The target is a VapC family ribonuclease toxin from a Steroidobacter toxin-antitoxin system, and its sequence, possibly a single domain, is: MKGYLLDVNVLIALAWPNHTEHERVQEWFAKERAKGWATCLVTQLTFIRVSSNATFPYHVSPSVAQRYLSEITSLPDHSFWAEPTYGYAHQAFGRTMPNTSTHLSVTDGYLATLALIHGGRLATLDTQLPRVYDSAVLV

The starting design is a minibinder of 81 residues: DDDDDDDDDVRALYRAIKDLFESIGEKSGRSAFGEAMVPMLERVLEESRDDGLSAEERIEALARLAPRALSFFYRFFLPRR

Predicted complex (target, then binder):
């Protein structure tokens, strides 16, 4: 097992101590981080976008969010999981998307498939994802 | 009267936590930690005032947050123990 791709909701909860799920996610991470953990372009971009949204209690500027993300991902047990050639146009992403999926589930399907491609799992706070994707695990 | 002194206590605690976060970040070479945590502290300070919390409640909110952030910092960035 190549470890966990952290869904954005896990990464946000871990990184921001004032997040309501922070302690839950930190405890899970302490137990599981030794297996390896990863981010990808989509989770990194969304982390910066969410962390710089003024409607959230952990709002900072985009530049501060980027520098904080850079420090978080500089640890030796972090891996960056790149998409395959052609990115989301790659056929594996289309084949794993459920027929019942909507525009609201597109990113979830992408992350679950990317984790599978890298031989790992998607760690998420979304209780529904493990019901849809074998590669997803609830934190 | 007592409210003014209590507001001074809230600001003093905020400043102490801010200085701690900045110092730990600087000394560890993790300066972005301080850059991120200080605005987060300021949000807690602003929200607790806007929610109408007493000075004691505001002190408690800050005092709860600081150990969480420190525990995260040491467990996440300095896992050598």
């Amino acid at each position: 097992m190549k470890g966990y791709l952290l869904d954005v909701n896990v990464l946000i909860a871990l990184a921001w101590p004032n997040h309501t799920e922070h302690e839950r996610v930190q405890e899970w991470f302490a137990k599981e981080r030794a297996k390896g953990w990863a981010t990808c372009l989509v989770t990194q971009l969304t982390f910066i976008r969410v962390s710089s949204n003024a409607t959230f209690p952990y709002h900072v500027s985009p530049s501060v969010a980027q520098r904080y993300l850079s420090e978080i991902t500089s640890l030796p047990d972090h891996s960056f999981w790149a998409e395959p050639t052609y990115g989301y146009a790659h056929q594996a992403f289309g084949r794993t998307m459920p027929n019942t999926s909507t525009h609201l589930s597109v990113t979830d399907g992408y992350l679950a498939t990317l984790a599978l491609i890298h031989g790992g799992r998607l760690a998420t706070l979304d209780t529904q994802l493990p019901r849809v994707y074998d590669s997803a695990v609830l934190v | 009267d007592d409210d003014d002194d209590d507001d001074d206590d809230v600001r003093a605690l905020y400043r102490a936590i801010k200085d701690l976060f900045e110092s730990i970040g600087e000394k560890s070479g993790r300066s972005a930690f301080g850059e991120a945590m200080v605005p987060m502290l300021e949000r807690v300070l602003e929200e607790s005032r806007d929610d109408g919390l007493s000075a004691e409640e505001r002190i408690e909110a800050l005092a709860r947050l600081a150990p969480r952030a420190l525990s995260f910092f040491y467990r996440f960035f300095l896992p050598r123990r």

The binder meets the target with two helices. Helix 2 runs from the target's Glu71, Tyr68 and Arg67 to its loops around Trp16 and His59. Helix 3 passes the target's Pro17, Leu14 and Glu27 and reaches the nonpolar side chains of Phe29, Ile72 and Leu75. Nothing here has been assayed; all structures and effects on binding are a model's predictions.

## Variant 1

Changing arginine 30 to tyrosine, glutamate 35 to arginine and glutamate 47 to leucine is predicted to cost much of the starting design's affinity. The model cannot place this variant reliably. Binder Glu35 originally forms a salt bridge with target Arg67, so an arginine there may turn attraction into repulsion, although that replacement is not tested alone.

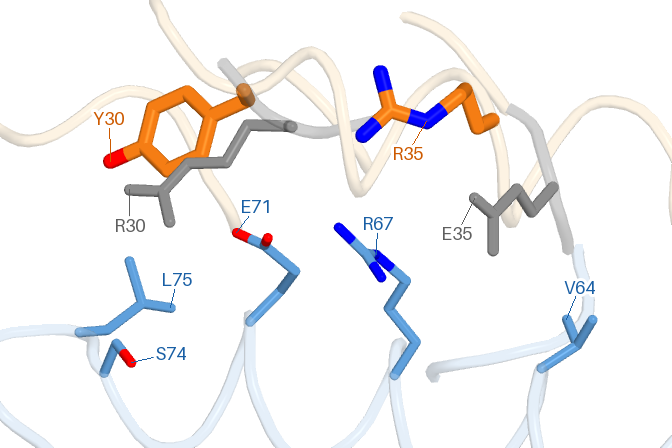
Arginine 30 to tyrosine and glutamate 35 to arginine, with old side chains gray, new ones orange and target residues, including Arg67, Glu71 and Ser74, blue. Only one of the repeated predictions is pictured each time, with dashes for its possible hydrogen bonds; the discussion ignores those that don't recur across predictions.

## Variant 2

The model says that arginine 43 to histidine with serine 71 to aspartate strengthens the interface. On helix 2, Arg43 hydrogen-bonds to target His59, whereas His43 bonds to the backbone of target Pro57 and lies against Tyr58. On helix 3, Asp71 turns a glancing contact with target Gln26 into a hydrogen bond. Either could explain the gain, and both are carried forward.

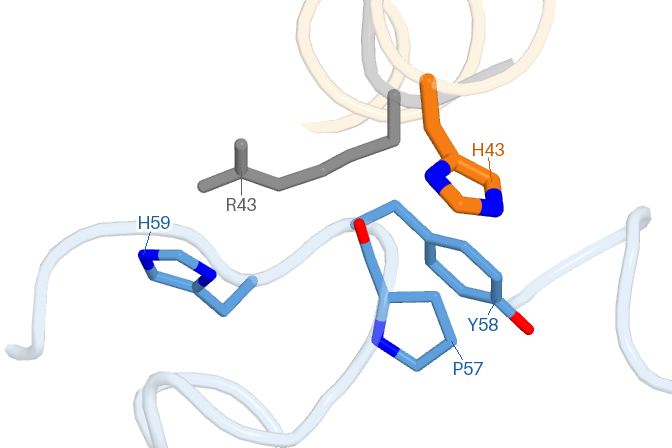
Arginine 43 to histidine beside target Pro57, Tyr58 and His59.

## Variant 3

With isoleucine 59 to valine and leucine 65 to phenylalanine, the binder is expected to grip about as well as the best design so far. Position 59 has no lasting target contact either way. The larger Phe65 rests on target Asn18, which leucine only grazes, but this apparently adds little. Neither replacement is kept.

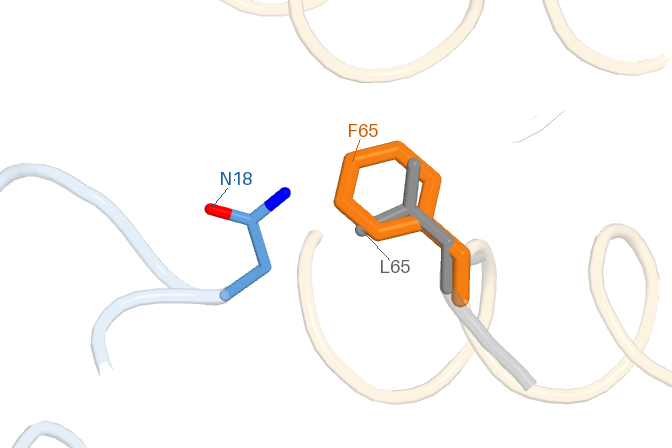
Leucine 65 to phenylalanine beside target Asn18.

## Variant 4

Leucine 65 to isoleucine, arginine 68 to tyrosine, alanine 69 to proline and arginine 75 to proline are together predicted to be highly detrimental to binding. No dependable complex emerges. Beforehand, binder Arg68 hydrogen-bonds to target Asn18, and Arg75 pairs with target Glu27. Both side chains are removed, and the prolines, which lack a backbone amide hydrogen, probably distort helix 3 as well.

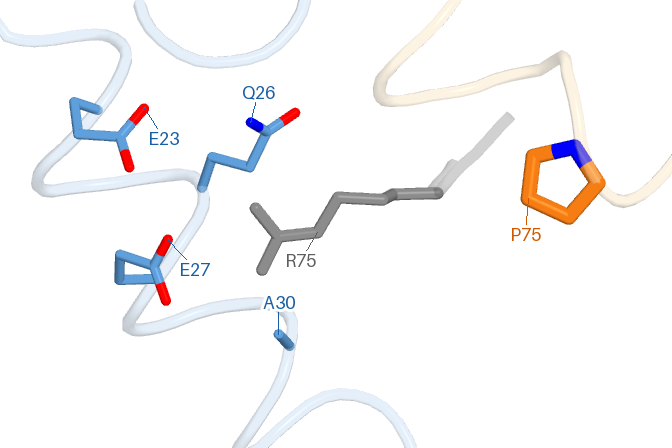
Arginine 75 to proline, overlaid on the earlier pose, near target Gln26 and Glu27.

## Variant 5

Should the binder carry serine 31 to asparagine, alanine 32 to glycine, aspartate 71 to glutamate and phenylalanine 76 to leucine, its computed affinity falls sharply. Binder Phe76 fills a hollow lined by target Leu14, Phe29, Trp37, Ile72 and Leu75; leucine misses Leu14 and Trp37. Gly32 gives up alanine's packing against target Arg67, Tyr68 and Glu71. The longer acid at binder position 71 loses the bond to target Gln26 and approaches the like-charged Glu27. Each may contribute.

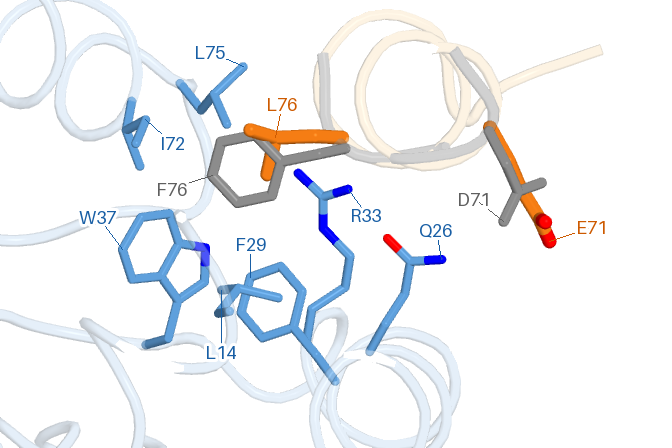
Phenylalanine 76 to leucine and aspartate 71 to glutamate, with target Leu14, Gln26, Phe29 and Trp37.

## Variant 6

Glycine 29 to alanine, phenylalanine 72 to leucine and arginine 75 to glutamate amount to a large predicted loss for binding. The variant's position on the target is uncertain, so only the old contacts offer clues. Binder Phe72 spans target Leu14, Ala15, Pro17 and His22, a surface leucine may cover less well, and Glu75 would face target Glu27 with a negative charge where a salt bridge stood.

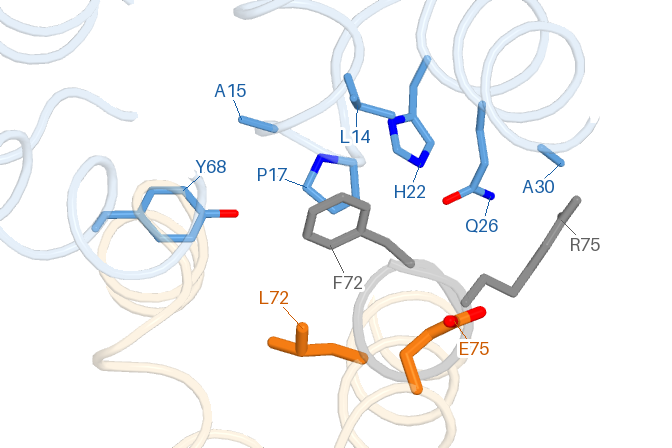
Phenylalanine 72 to leucine and arginine 75 to glutamate, overlaid on the earlier pose, near target Leu14, Pro17, His22 and Gln26.

## Variant 7

The variant combining phenylalanine 33 to glutamate, leucine 65 to methionine, aspartate 71 to glutamate and phenylalanine 76 to arginine is expected to lose a great deal of affinity. The model finds no convincing placement. In the best design so far, Phe33 leans on target Tyr68 and Phe76 occupies the nonpolar hollow. Charged groups in these places would probably have to shed water with little compensation.

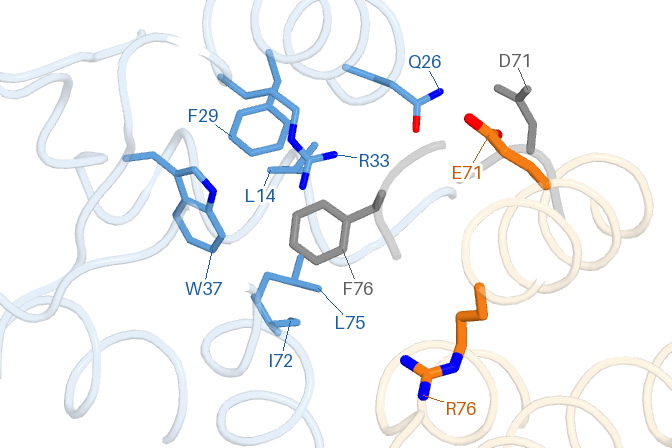
Phenylalanine 76 to arginine and aspartate 71 to glutamate, overlaid on the earlier pose, near target Gln26, Phe29 and Trp37.

## Variant 8

According to the model, serine 31 to glutamine, alanine 32 to lysine, methionine 37 to glutamine and valine 44 to methionine greatly weaken the interface. The bound arrangement is left in doubt. Lysine may be too long for the space Ala32 occupies, and brings positive charge toward target Arg67. Glutamine is also a more polar partner than methionine for the rings of target Trp16, Pro17 and Tyr68.

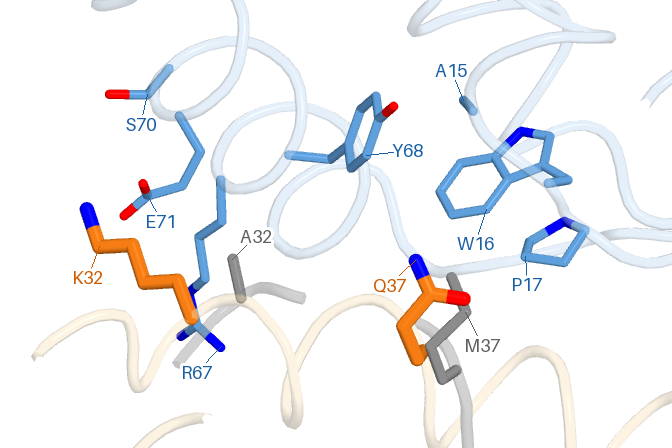
Alanine 32 to lysine and methionine 37 to glutamine, with target Trp16, Pro17, Arg67 and Tyr68.

## Variant 9

With glutamate 26 to arginine, proline 39 to valine and methionine 40 to asparagine, the modelled binder grips the target better. Asn40 gives up methionine's contacts with target Pro17 and Asn18, but stays against Trp16 and Tyr58 and adds a hydrogen bond to the Tyr58 backbone. Nearby, binder His43 now bonds to the backbone of target His59, suggesting that this loop suits polar partners.

Val39 touches target Val60 as proline does and may make helix 2 more regular, while position 26 stays clear of the target. Their separate contributions are unknown, and all three replacements are carried forward.

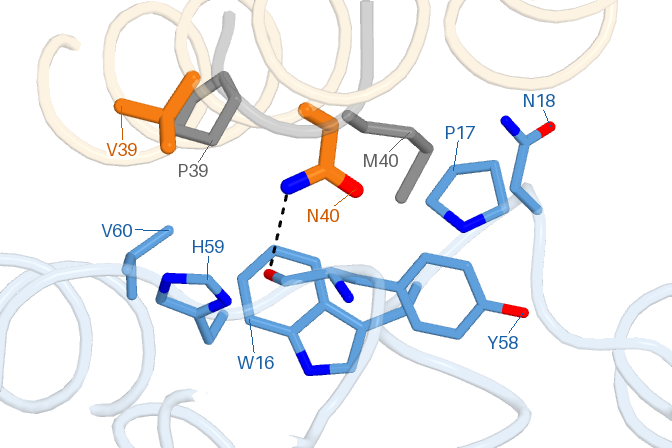
Methionine 40 to asparagine and proline 39 to valine, with target Trp16, Tyr58 and Val60.

## Variant 10

Relative to the best design so far, glutamate 35 to tyrosine with alanine 69 to serine is predicted to be detrimental. Tyr35 still touches target Val64 but cannot form the salt bridge to Arg67, a plausible cause. Ser69, like alanine, only brushes target Pro17. Packing also lapses between binder Ala36 and target Tyr68, and between binder Arg68 and target Pro17.

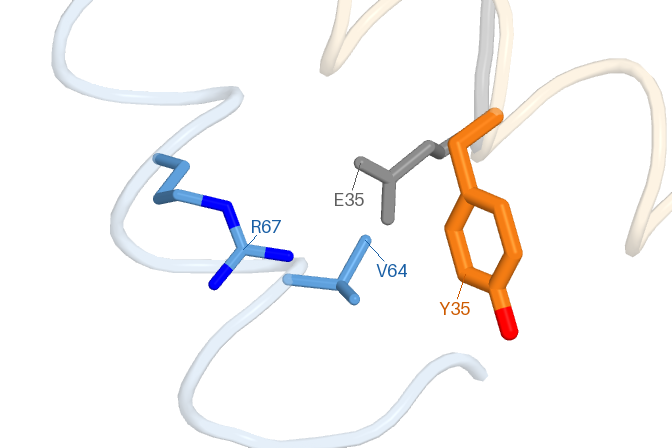
Glutamate 35 to tyrosine beside target Val64 and Arg67.

## Variant 11

If the binder takes alanine 36 to methionine, glutamate 47 to aspartate, arginine 68 to aspartate and phenylalanine 72 to tyrosine, its affinity is expected to drop steeply. Asp68 loses arginine's hydrogen bond to target Asn18 and most of its contact with Pro17, and position 47 loses a faint touch on target Pro57.

Met36 and Tyr72 keep their predecessors' partners, and Tyr72 even adds a hydrogen bond to target Tyr68. Yet binder Ala32, Phe33 and Met37 all lose some packing, perhaps because the added bulk displaces helix 2. New hydrogen bonds do not guarantee a better design.

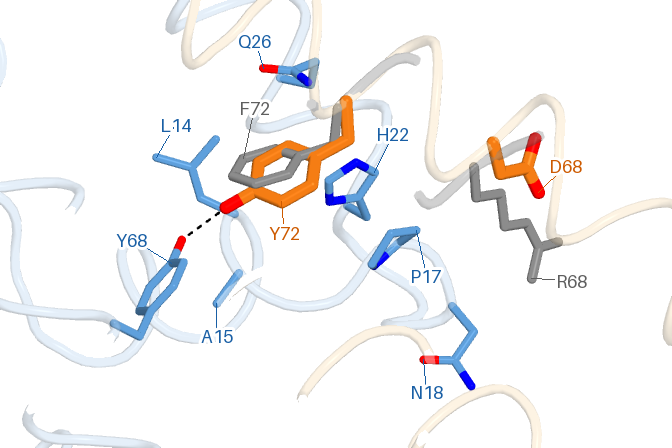
Phenylalanine 72 to tyrosine and arginine 68 to aspartate, with target Pro17, Asn18, His22 and Tyr68.

## Variant 12

Alanine 32 to isoleucine with methionine 37 to glycine is a heavy loss for computed binding, and yields no trustworthy complex. Branched isoleucine may crowd the close approach to target Arg67, Tyr68 and Glu71. Glycine removes the side chain covering target Trp16 and Pro17, and may also loosen helix 2.

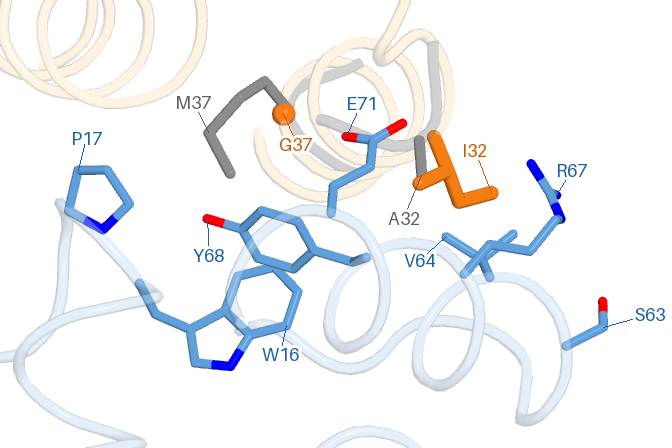
Alanine 32 to isoleucine and methionine 37 to glycine, overlaid on the earlier pose, near target Trp16, Pro17, Arg67 and Glu71.

## Variant 13

The variant with lysine 27 to alanine, isoleucine 59 to valine and leucine 65 to phenylalanine is predicted to keep roughly the affinity of the best design so far. Positions 27 and 59 make no regular target contact. Phe65 again reaches target Asn18, while binder Arg68 slips off target Pro17. The replacements are not adopted.

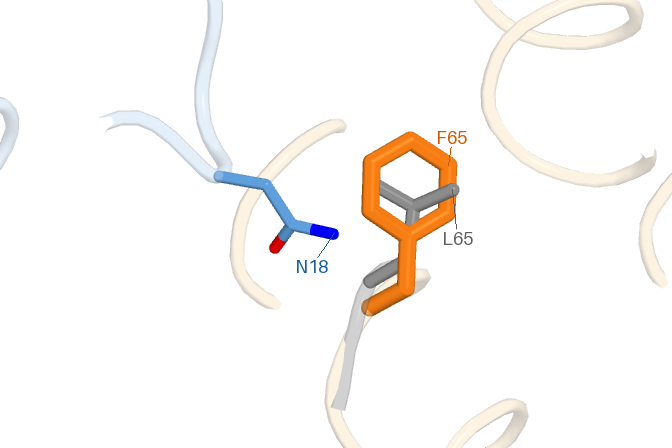
Leucine 65 to phenylalanine next to target Asn18.

## Variant 14

The model indicates that arginine 68 to isoleucine with arginine 75 to asparagine weakens the interface. Ile68 keeps contact with target Pro17 but cannot hydrogen-bond to Asn18. Asn75 retains the backbone bond to target Arg33, yet loses the packing against Gln26 and the salt bridge to Glu27. The arginines' reach and polar tips therefore seem useful, though their shares cannot be separated.

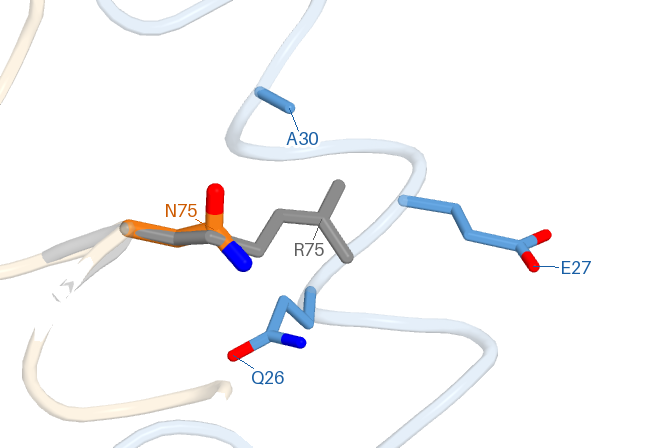
Arginine 75 to asparagine beside target Gln26, Glu27 and Ala30.

## Variant 15

Arginine 30 to leucine, serine 31 to arginine and phenylalanine 76 to leucine are expected to harm binding severely. As in variant 5, Leu76 fails to reach target Leu14 and Trp37, and here it also misses Ile72. Leu30 drops the hydrogen bond to target Ser74. Binder Asp71 and Arg75 lose their links to target Gln26 and Glu27, respectively, so an underfilled hollow may unsettle the adjoining helix.

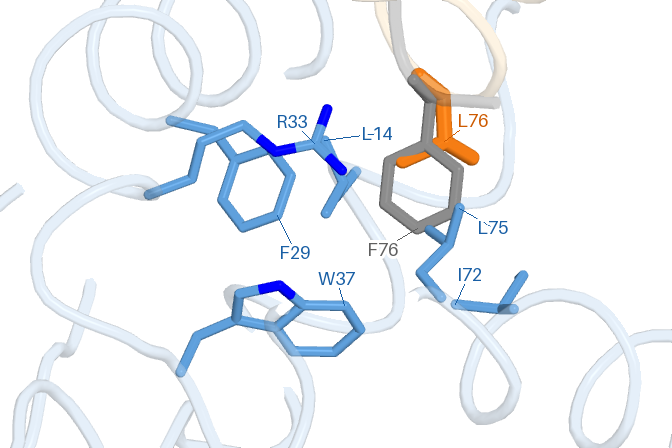
Phenylalanine 76 to leucine among target Leu14, Phe29, Trp37, Ile72 and Leu75.

## Variant 16

Should the binder carry arginine 30 to tyrosine, isoleucine 59 to valine, leucine 65 to phenylalanine and proline 67 to serine, its predicted affinity rises. Tyr30 lies against target Glu71 without arginine's bond to Ser74, and Phe65 meets target Asn18. Binder Ala69 and Phe77 gain packing against target Pro17 and Tyr68, respectively, while Phe72 leaves target Ala15.

The replacements at 59 and 65 make little difference earlier, which points to Tyr30, Ser67 or the combination. Like Val59, Ser67 has no sustained target contact, but removing a proline may let helix 3 settle better. All four are kept.

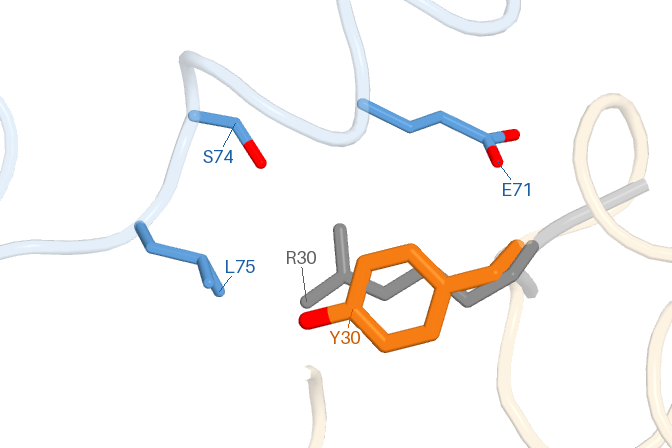
Arginine 30 to tyrosine beside target Glu71, Ser74 and Leu75.

## The resulting design

Variant 16 is the best overall. It includes the replacements of variants 2 and 9 and is predicted to bind far better than the start, with a confidently modelled interface.

Its sequence is: DDDDDDDDDVRALYRAIKDLFESIGRKSGYSAFGEAMVVNLEHVLEESRDDGLSAEERVEALARFASRALDFFYRFFLPRR

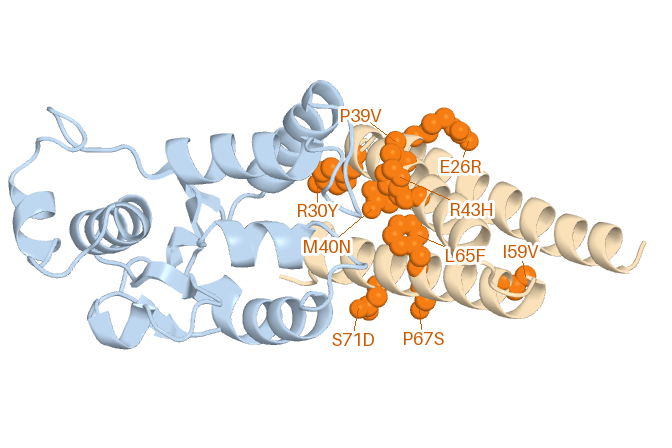
The whole final complex, with the target pale blue, the binder pale orange and side chains that differ from the start as orange spheres.

On binder helix 3, the predictions favor phenylalanine at 76 to fill the hollow around target Phe29 and Trp37, flanked by Phe72 and Phe77. Around this nonpolar center, Arg68, Asp71 and Arg75 supply polar partners for target Asn18, Gln26 and Glu27, respectively.

On helix 2, they favor a small alanine at 32, where the backbone of positions 31 to 33 bonds to target Glu71, and nonpolar Phe33, Ala36 and Met37 over target Tyr68 and Trp16. An acid at 35 complements target Arg67, while Asn40 and His43 bond to the backbone of target Tyr58 and His59.

The disfavored variants put prolines or glycines into the helices, enlarge position 32, shrink or charge the central phenylalanines, or remove the salt bridges. Because every variant combines replacements, these preferences are inferences from groups of changes.